User: The target is ribonuclease HI from Fervidobacterium: MLKVYTDGSYKNGFVSYGFLLSSPVLGGEQIVAKVSKATTELQNVEAELKAALYALNYVKQEKLDEKFPVIVLCSDIDIIKKALSGKVNSQNPEVVKYVEELKNIAKSLKCRLCLEKVRGHENHVHNKLDIHLRRKINRYIAERTQAYA
The starting design is a 73-residue minibinder: MPRRTPAQRRRRARFDALSDQVTPLADRTGDRALKREANAIYVGVYGSENGEEAQEVTDATLRRLERLLRALQ

Predicted complex (target, then binder):
């Protein structure tokens, strides 16, 4: 079994998003994250959807769906579970696009994909990812703000 | 989804700790029935890939995972 924790953060027109891979088979924990300019008005929802897409694309690219017969996607937000279960009721075209991309990548995986809602304040691994993403976006913004000072 | 009680959280934490021991042994074993048993236990707890709610970890589930760990060792 592989656990994949996803998280996203929004601040001042930027998103940070990423994932933490956790399995003893991989020799421990690995964080993959990035920061970019926000491309929608969805704020934190954009970051969370990008995080899930980034994670699942990484799983496929690295063939982790071939190595692990069961992968558990762990998130703090309900929209990821709703997207993959077909329960998202939104007319926003950006939400619809991300939801369809998530459904398509999930269907392409060669493993059993399971979903778990985690509460970030009760899960130390998710909290570690949250701290990493907040530090990353704050550093990125500070560096850009320094250019204006 | 209802909040978990302290007992439910403890059973989930024990399940996760046991699964960390089982997963690498199940990965390395040549016994396909034991591999399938591990995967069945995991899917039973975490539910389906289509967003079904994760099941609460019971004492029976923990005993099943403990028996599997012994069989893998």
């Amino acid at each position: 079994m592989l656990k994949v924790y996803t998280d996203g953060s929004y601040k001042n027109g930027f998103v940070s998003y990423g994932f933490l891979l956790s399995s003893p088979v991989l020799g421990g924990e690995q964080i993959v994250a990035k920061v970019s300019k926000a491309t929608t008005e969805l704020q934190n929802v954009e970051a969370e959807l990008k995080a899930a897409l980034y994670a699942l694309n990484y799983v496929k690219q690295e063939k982790l769906d071939e190595k692990f017969p069961v992968i558990v996607l762990c998130s703090d937000i309900d929209i990821i579970k709703k997207a993959l279960s077909g329960k998202v009721n939104s007319q926003n075209p950006e939400v619809v696009k991300y939801v369809e991309e998530l459904k398509n990548i999930a269907k392409s995986l060669k493993c059993r994909l399971c979903l778990e809602k985690v509460r970030g304040h009760e899960n130390h691994v998710h909290n570690k990812l949250d701290i990493h993403l907040r530090r990353k976006i704050n550093r990125y913004i500070a560096e850009r703000t320094q250019a204006y000072a | 989804m209802p909040r978990r009680t302290p007992a439910q959280r403890r059973r989930r934490a024990r399940f996760d700790a046991l699964s960390d021991q089982v997963t690498p042994l199940a990965d390395r074993t040549g016994d396909r029935a034991l591999k399938r048993e591990a995967n069945a236990i995991y899917v039973g707890v975490y539910g389906s890939e289509n967003g079904e709610e994760a099941q609460e970890v019971t004492d029976a589930t923990l005993r099943r995972l403990e028996r599997l760990l012994r069989a893998l060792q």
Where does it sit?

Reply: Its two main helices and the following loop lie against target strand residues K3, V70, V72 and R112 to K117, and nearby M1, P24, V25 and P69. Every structure and binding outcome here is computed, not measured.

User: Should Y46->I + E52->R + E53->Y bind worse than the starting design?

Reply: Yes, far worse in the prediction. Binder Y46, on helix 2, packs against target M1, K3, V72, C114 and E116 and hydrogen-bonds to K3. Isoleucine has neither its reach nor its hydroxyl, a plausible cause. In the loop, though, E53 also gives up a salt bridge to target K81, while E52 only grazes L115.

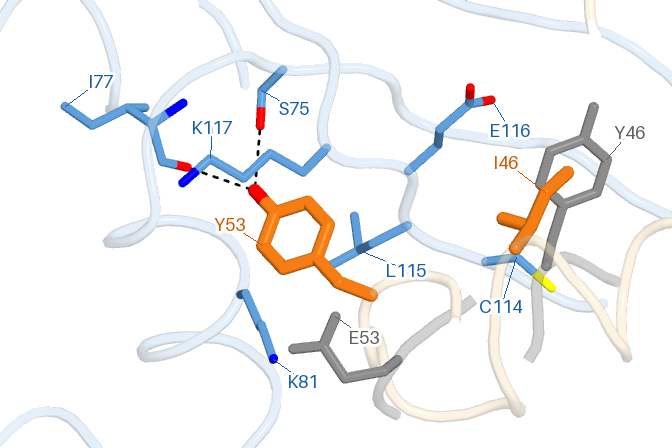
Y46->I + E53->Y near target K81, C114 and E116, with old side chains gray, new ones orange and target residues blue. Only one of the repeated predictions is pictured each time, with dashes for its possible hydrogen bonds; a bond that most other predictions lack is treated as absent in the text.

User: I only have budget for improvements. Does N39->R + N50->S qualify?

Reply: It doesn't; predicted binding falls sharply, leaving no reliable pose. Binder N39, on helix 2, rests on target P69 and V70, where a long cation may fit poorly. Loop residue N50 merely brushes target S85.

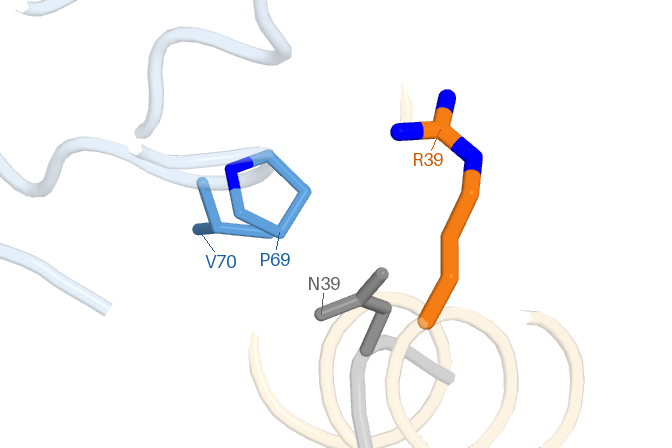
N39->R beside target P69 and V70.

User: Rate R12->K + N39->F: helps, hurts, or neutral?

Reply: It hurts, and the modelled placement becomes uncertain. Binder R12, on helix 1, forms a salt bridge with target E116. Lysine keeps the charge but offers fewer hydrogen bonds, and phenylalanine may crowd target P69 and V70. Either could be responsible.

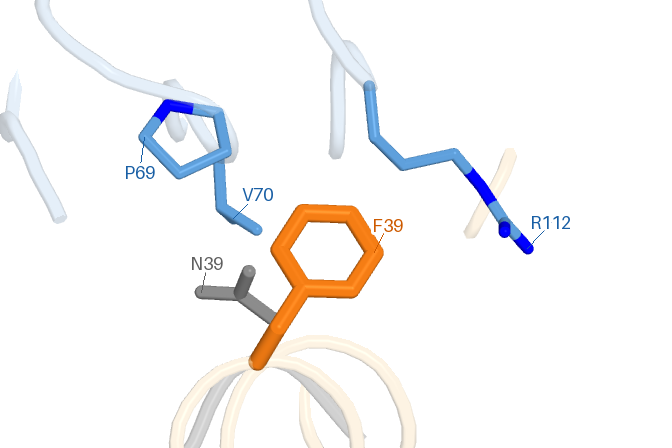
N39->F on the earlier pose, near target P69, V70 and R112.

User: Would R3->E + S19->F + S48->W leave binding unaffected?

Reply: No, predicted binding drops steeply. Reversing binder R3's charge near target R119 looks favorable, so suspicion falls on the large rings. They replace small serines that skim target M1 and the R112 to L115 stretch, where room may be short.

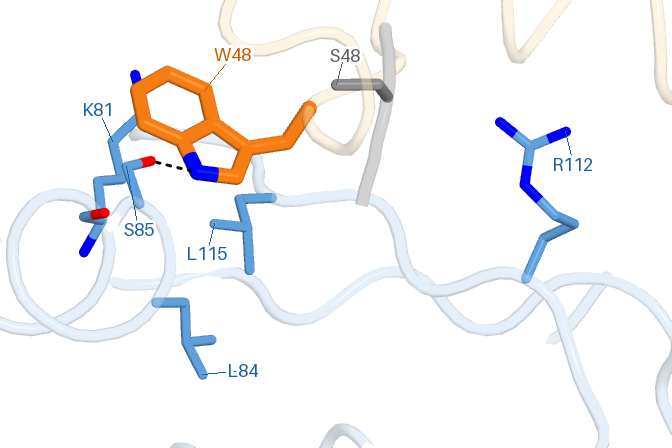
S48->W near target L84, R112 and L115.

User: Predict the consequence of R3->K + P24->Y + Y42->F.

Reply: Probably stronger engagement, so this candidate becomes the parent. Binder K3 makes no lasting contact, possibly easing the repulsion R3 has with target R119. On helix 1, binder Y24 takes over proline's contact with target P24, which binder T23 now touches too. On helix 2, F42 still meets target M1 without the hydroxyl. No swap can be credited alone.

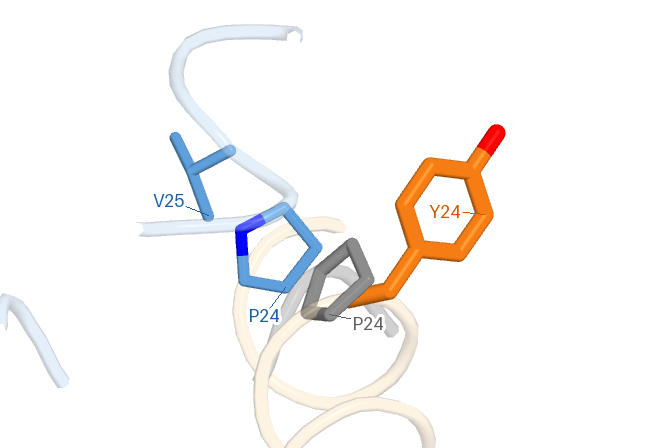
P24->Y beside target P24 and V25.

User: Should T23->K + E53->D bind worse than the parent?

Reply: Yes, much worse, the model says, with no trustworthy pose. Binder T23 nestles against target M1 and P24, nonpolar neighbors that probably suit a long charged chain badly. Binder E53 by now only grazes target K81.

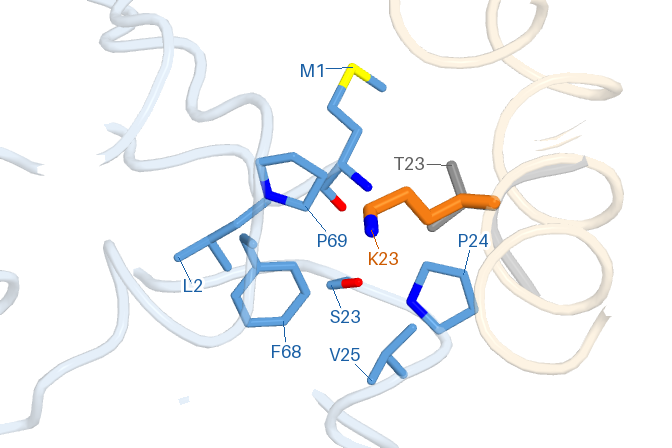
T23->K on the earlier pose, near target M1, P24 and V25.

User: Does N39->I + F42->L + G51->R earn a place in my budget?

Reply: No, expected binding plunges. The binder puts a branched side chain by target P69 and V70, loses the ring on target M1, and gives up a flexible loop glycine that has no steady contact. Without a settled pose, the cause stays open.

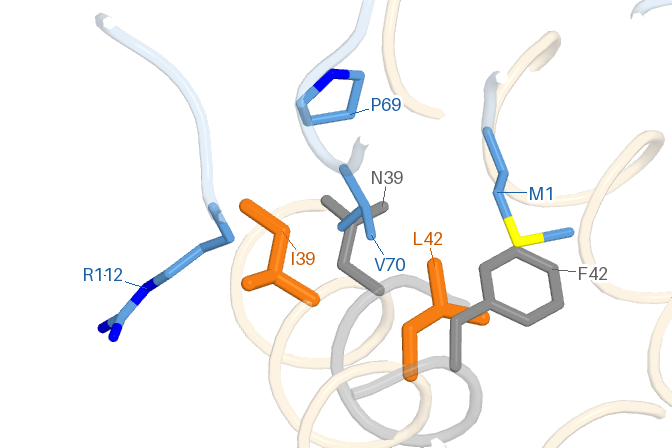
N39->I + F42->L near target M1, P69 and V70.

User: How would you rate M1->Q + E53->D?

Reply: It helps in the prediction, and both swaps carry forward. Binder M1 barely reaches target K117 and R119, whereas Q1 packs against R119 and makes a hydrogen bond to it involving the backbone. D53 has no stable partner. Its presence here suggests that T23->K drives the earlier loss.

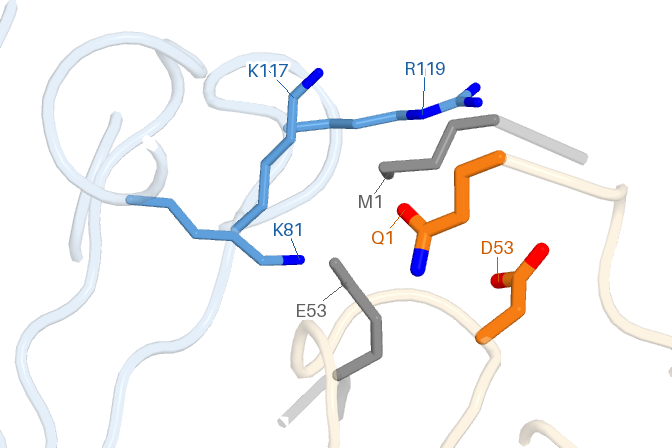
M1->Q + E53->D with target K81, K117 and R119.

User: Is binding indifferent to T23->N + G47->K?

Reply: No, computed binding drops heavily. Asparagine removes the threonine methyl from binder position 23, beside target M1 and P24. Lysine replaces a loop glycine close to target R112 and C114, perhaps adding both crowding and repulsion.

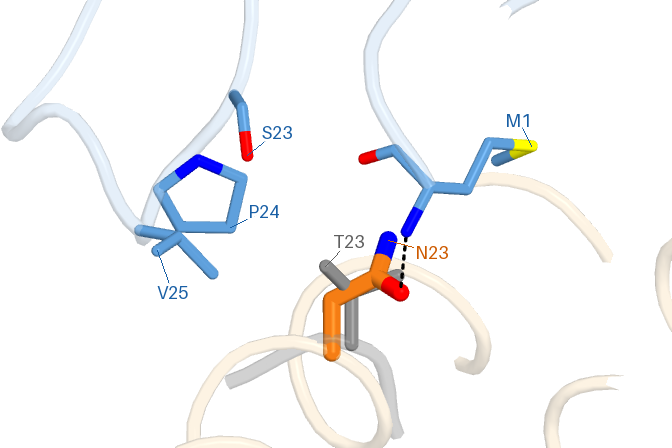
T23->N near target M1, P24 and V25.

User: What follows from D20->L + F42->E + G47->N?

Reply: Probably far weaker engagement, with no dependable pose. Binder D20, on helix 1, lies against target P24. Leucine changes that fit, glutamate puts charge against target M1's greasy side chain, and position 47 again loses its glycine. Any might contribute.

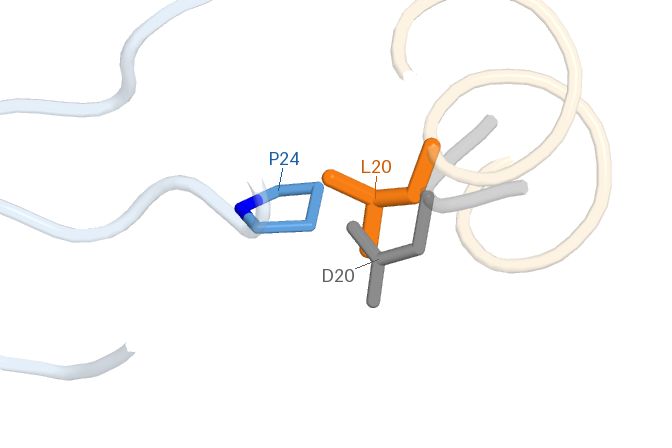
D20->L on the earlier pose, beside target P24.

User: Would D20->I + T23->V + F42->R fall below the parent?

Reply: Yes, far below in predicted binding. Valine is about threonine's size, but the binder also trades polar D20 for a branched hydrophobe by target P24, and the ring on target M1 for a charge. These effects cannot be separated.

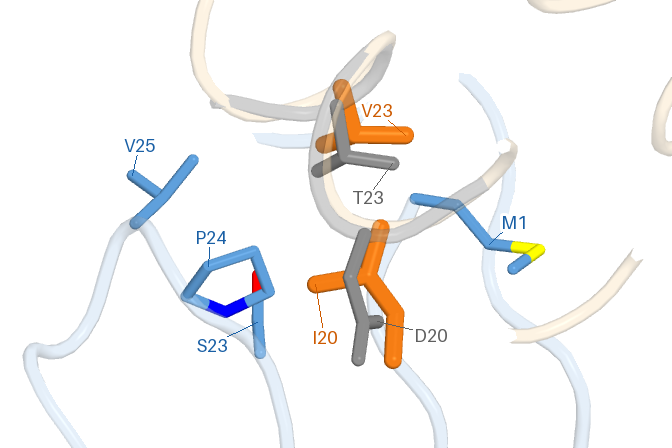
D20->I + T23->V on the earlier pose, near target M1, P24 and V25.

User: Does Q1->L + D16->F + D27->G qualify as an improvement?

Reply: It doesn't; modelled binding falls a long way. Besides replacing Q1 at target R119, it removes the binder's acid near target K3 and the side chain resting on target V25. Glycine may also loosen helix 1.

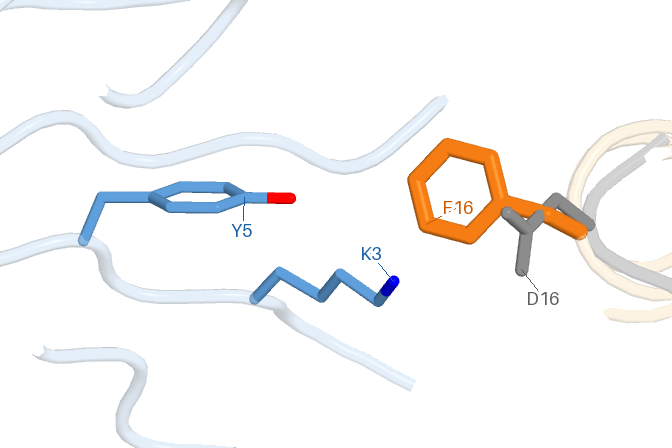
D16->F on the earlier pose, near target K3 and Y5.

User: Does E49->V + E52->R help, hurt, or neither?

Reply: It helps by the computation, giving a new parent. Binder E49 only brushes target K81, but V49 packs among target L84, L113 and L115, a natural setting for a hydrophobe, and restores the starting design's backbone hydrogen bond with L113. Binder V43 adds contact with target V70. R52 has no steady contact but removes an acid near target D78, so both swaps may matter.

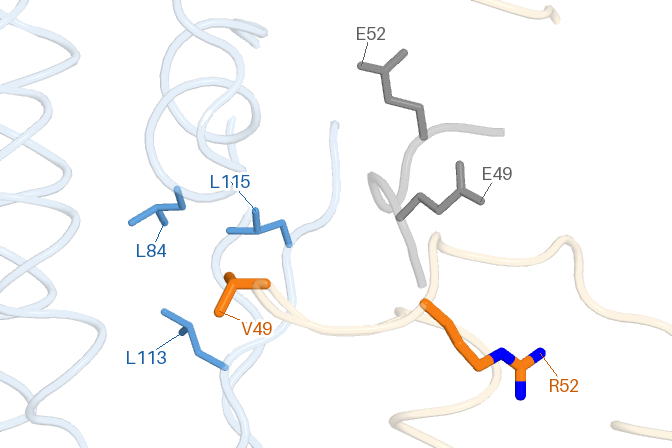
E49->V + E52->R, with the old binder laid onto the new pose, near target L84, L113 and L115.

User: Is it true that D20->N + T23->I changes nothing?

Reply: No, predicted binding drops. Binder N20 still meets target P24, and I23 still meets target M1 and P24, but binder Y24 loses its contact with that proline. The bulkier isoleucine may be nudging the helix away.

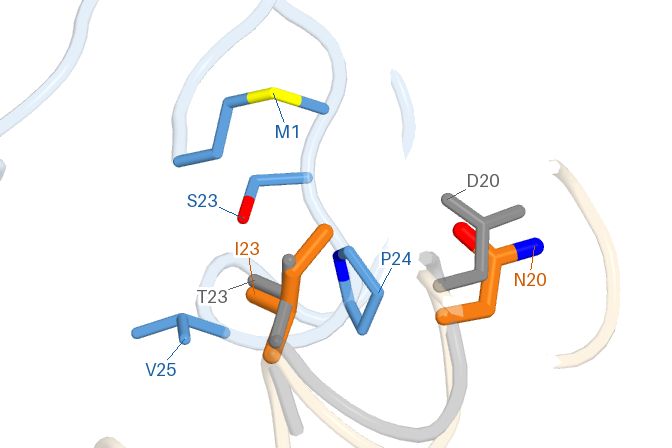
D20->N + T23->I near target M1, P24 and V25.

User: What do you predict for Q1->E + D20->N + F42->K?

Reply: Probably much weaker engagement, with no clear placement. Binder Q1 now lies against target K117, where an acid seems reasonable, and the previous candidate holds a pose with N20. That points tentatively to lysine replacing the ring on target M1.

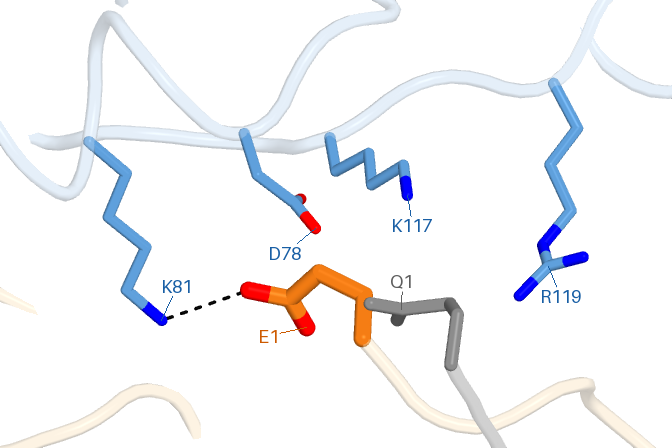
Q1->E near target K117 and R119.

User: Should Q1->I + N39->E bind worse than the parent?

Reply: No, about the same in the prediction, and the parent stays. Binder I1 trades packing on target K117 for a hydrogen bond to R119 involving the backbone, while E39 keeps contact with target P69 and V70. Binder D53 gains a salt bridge to target K81, but V43 loses V70, so the changes may cancel.

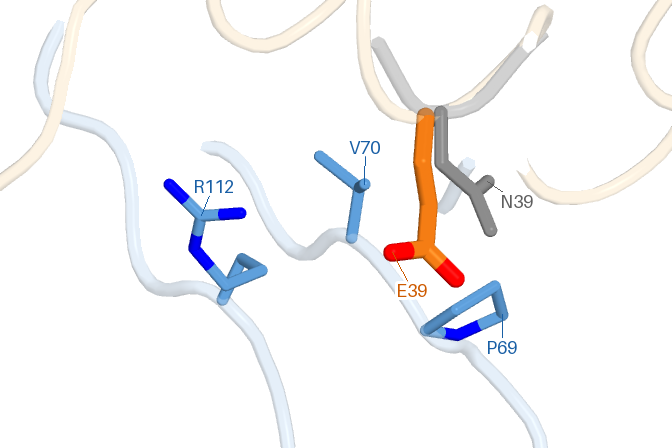
N39->E near target P69, V70 and R112.

User: Which design comes out best, and what does this target want?

Reply: The best carries M1->Q + R3->K + P24->Y + Y42->F + E49->V + E52->R + E53->D. It is predicted to bind far better than the start, with a confidently modelled interface: QPKRTPAQRRRRARFDALSDQVTYLADRTGDRALKREANAIFVGVYGSVNGRDAQEVTDATLRRLERLLRALQ

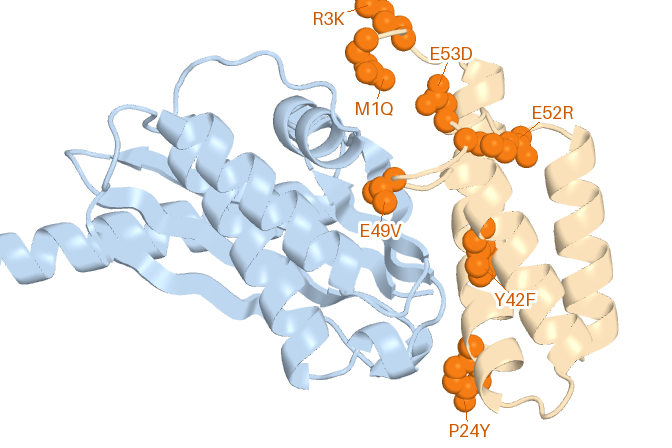
The final complex, with the target pale blue, the binder pale orange and side chains that differ from the start as orange spheres.

The predictions favor nonpolar packing flanked by matched charges. On the binder, that means Y46 reaching across the target's strands to hydrogen-bond with K3, an aromatic ring at 42 on target M1, V43 against target V70 and R112, and a compact hydrophobe at 49 among the target's leucines. Binder D20, T23, Y24 and D27 cover target P24 and V25, while R12 and D16 pair with target E116 and K3. Binder position 39 accommodates polar asparagine or glutamate, and position 1 looks fairly permissive.

Candidates that replace binder D20, T23 or G47, put charge at 42, or add large rings at 19 and 48 are all predicted to bind worse. Those swaps always come with others, so they are cautions about each position rather than proof.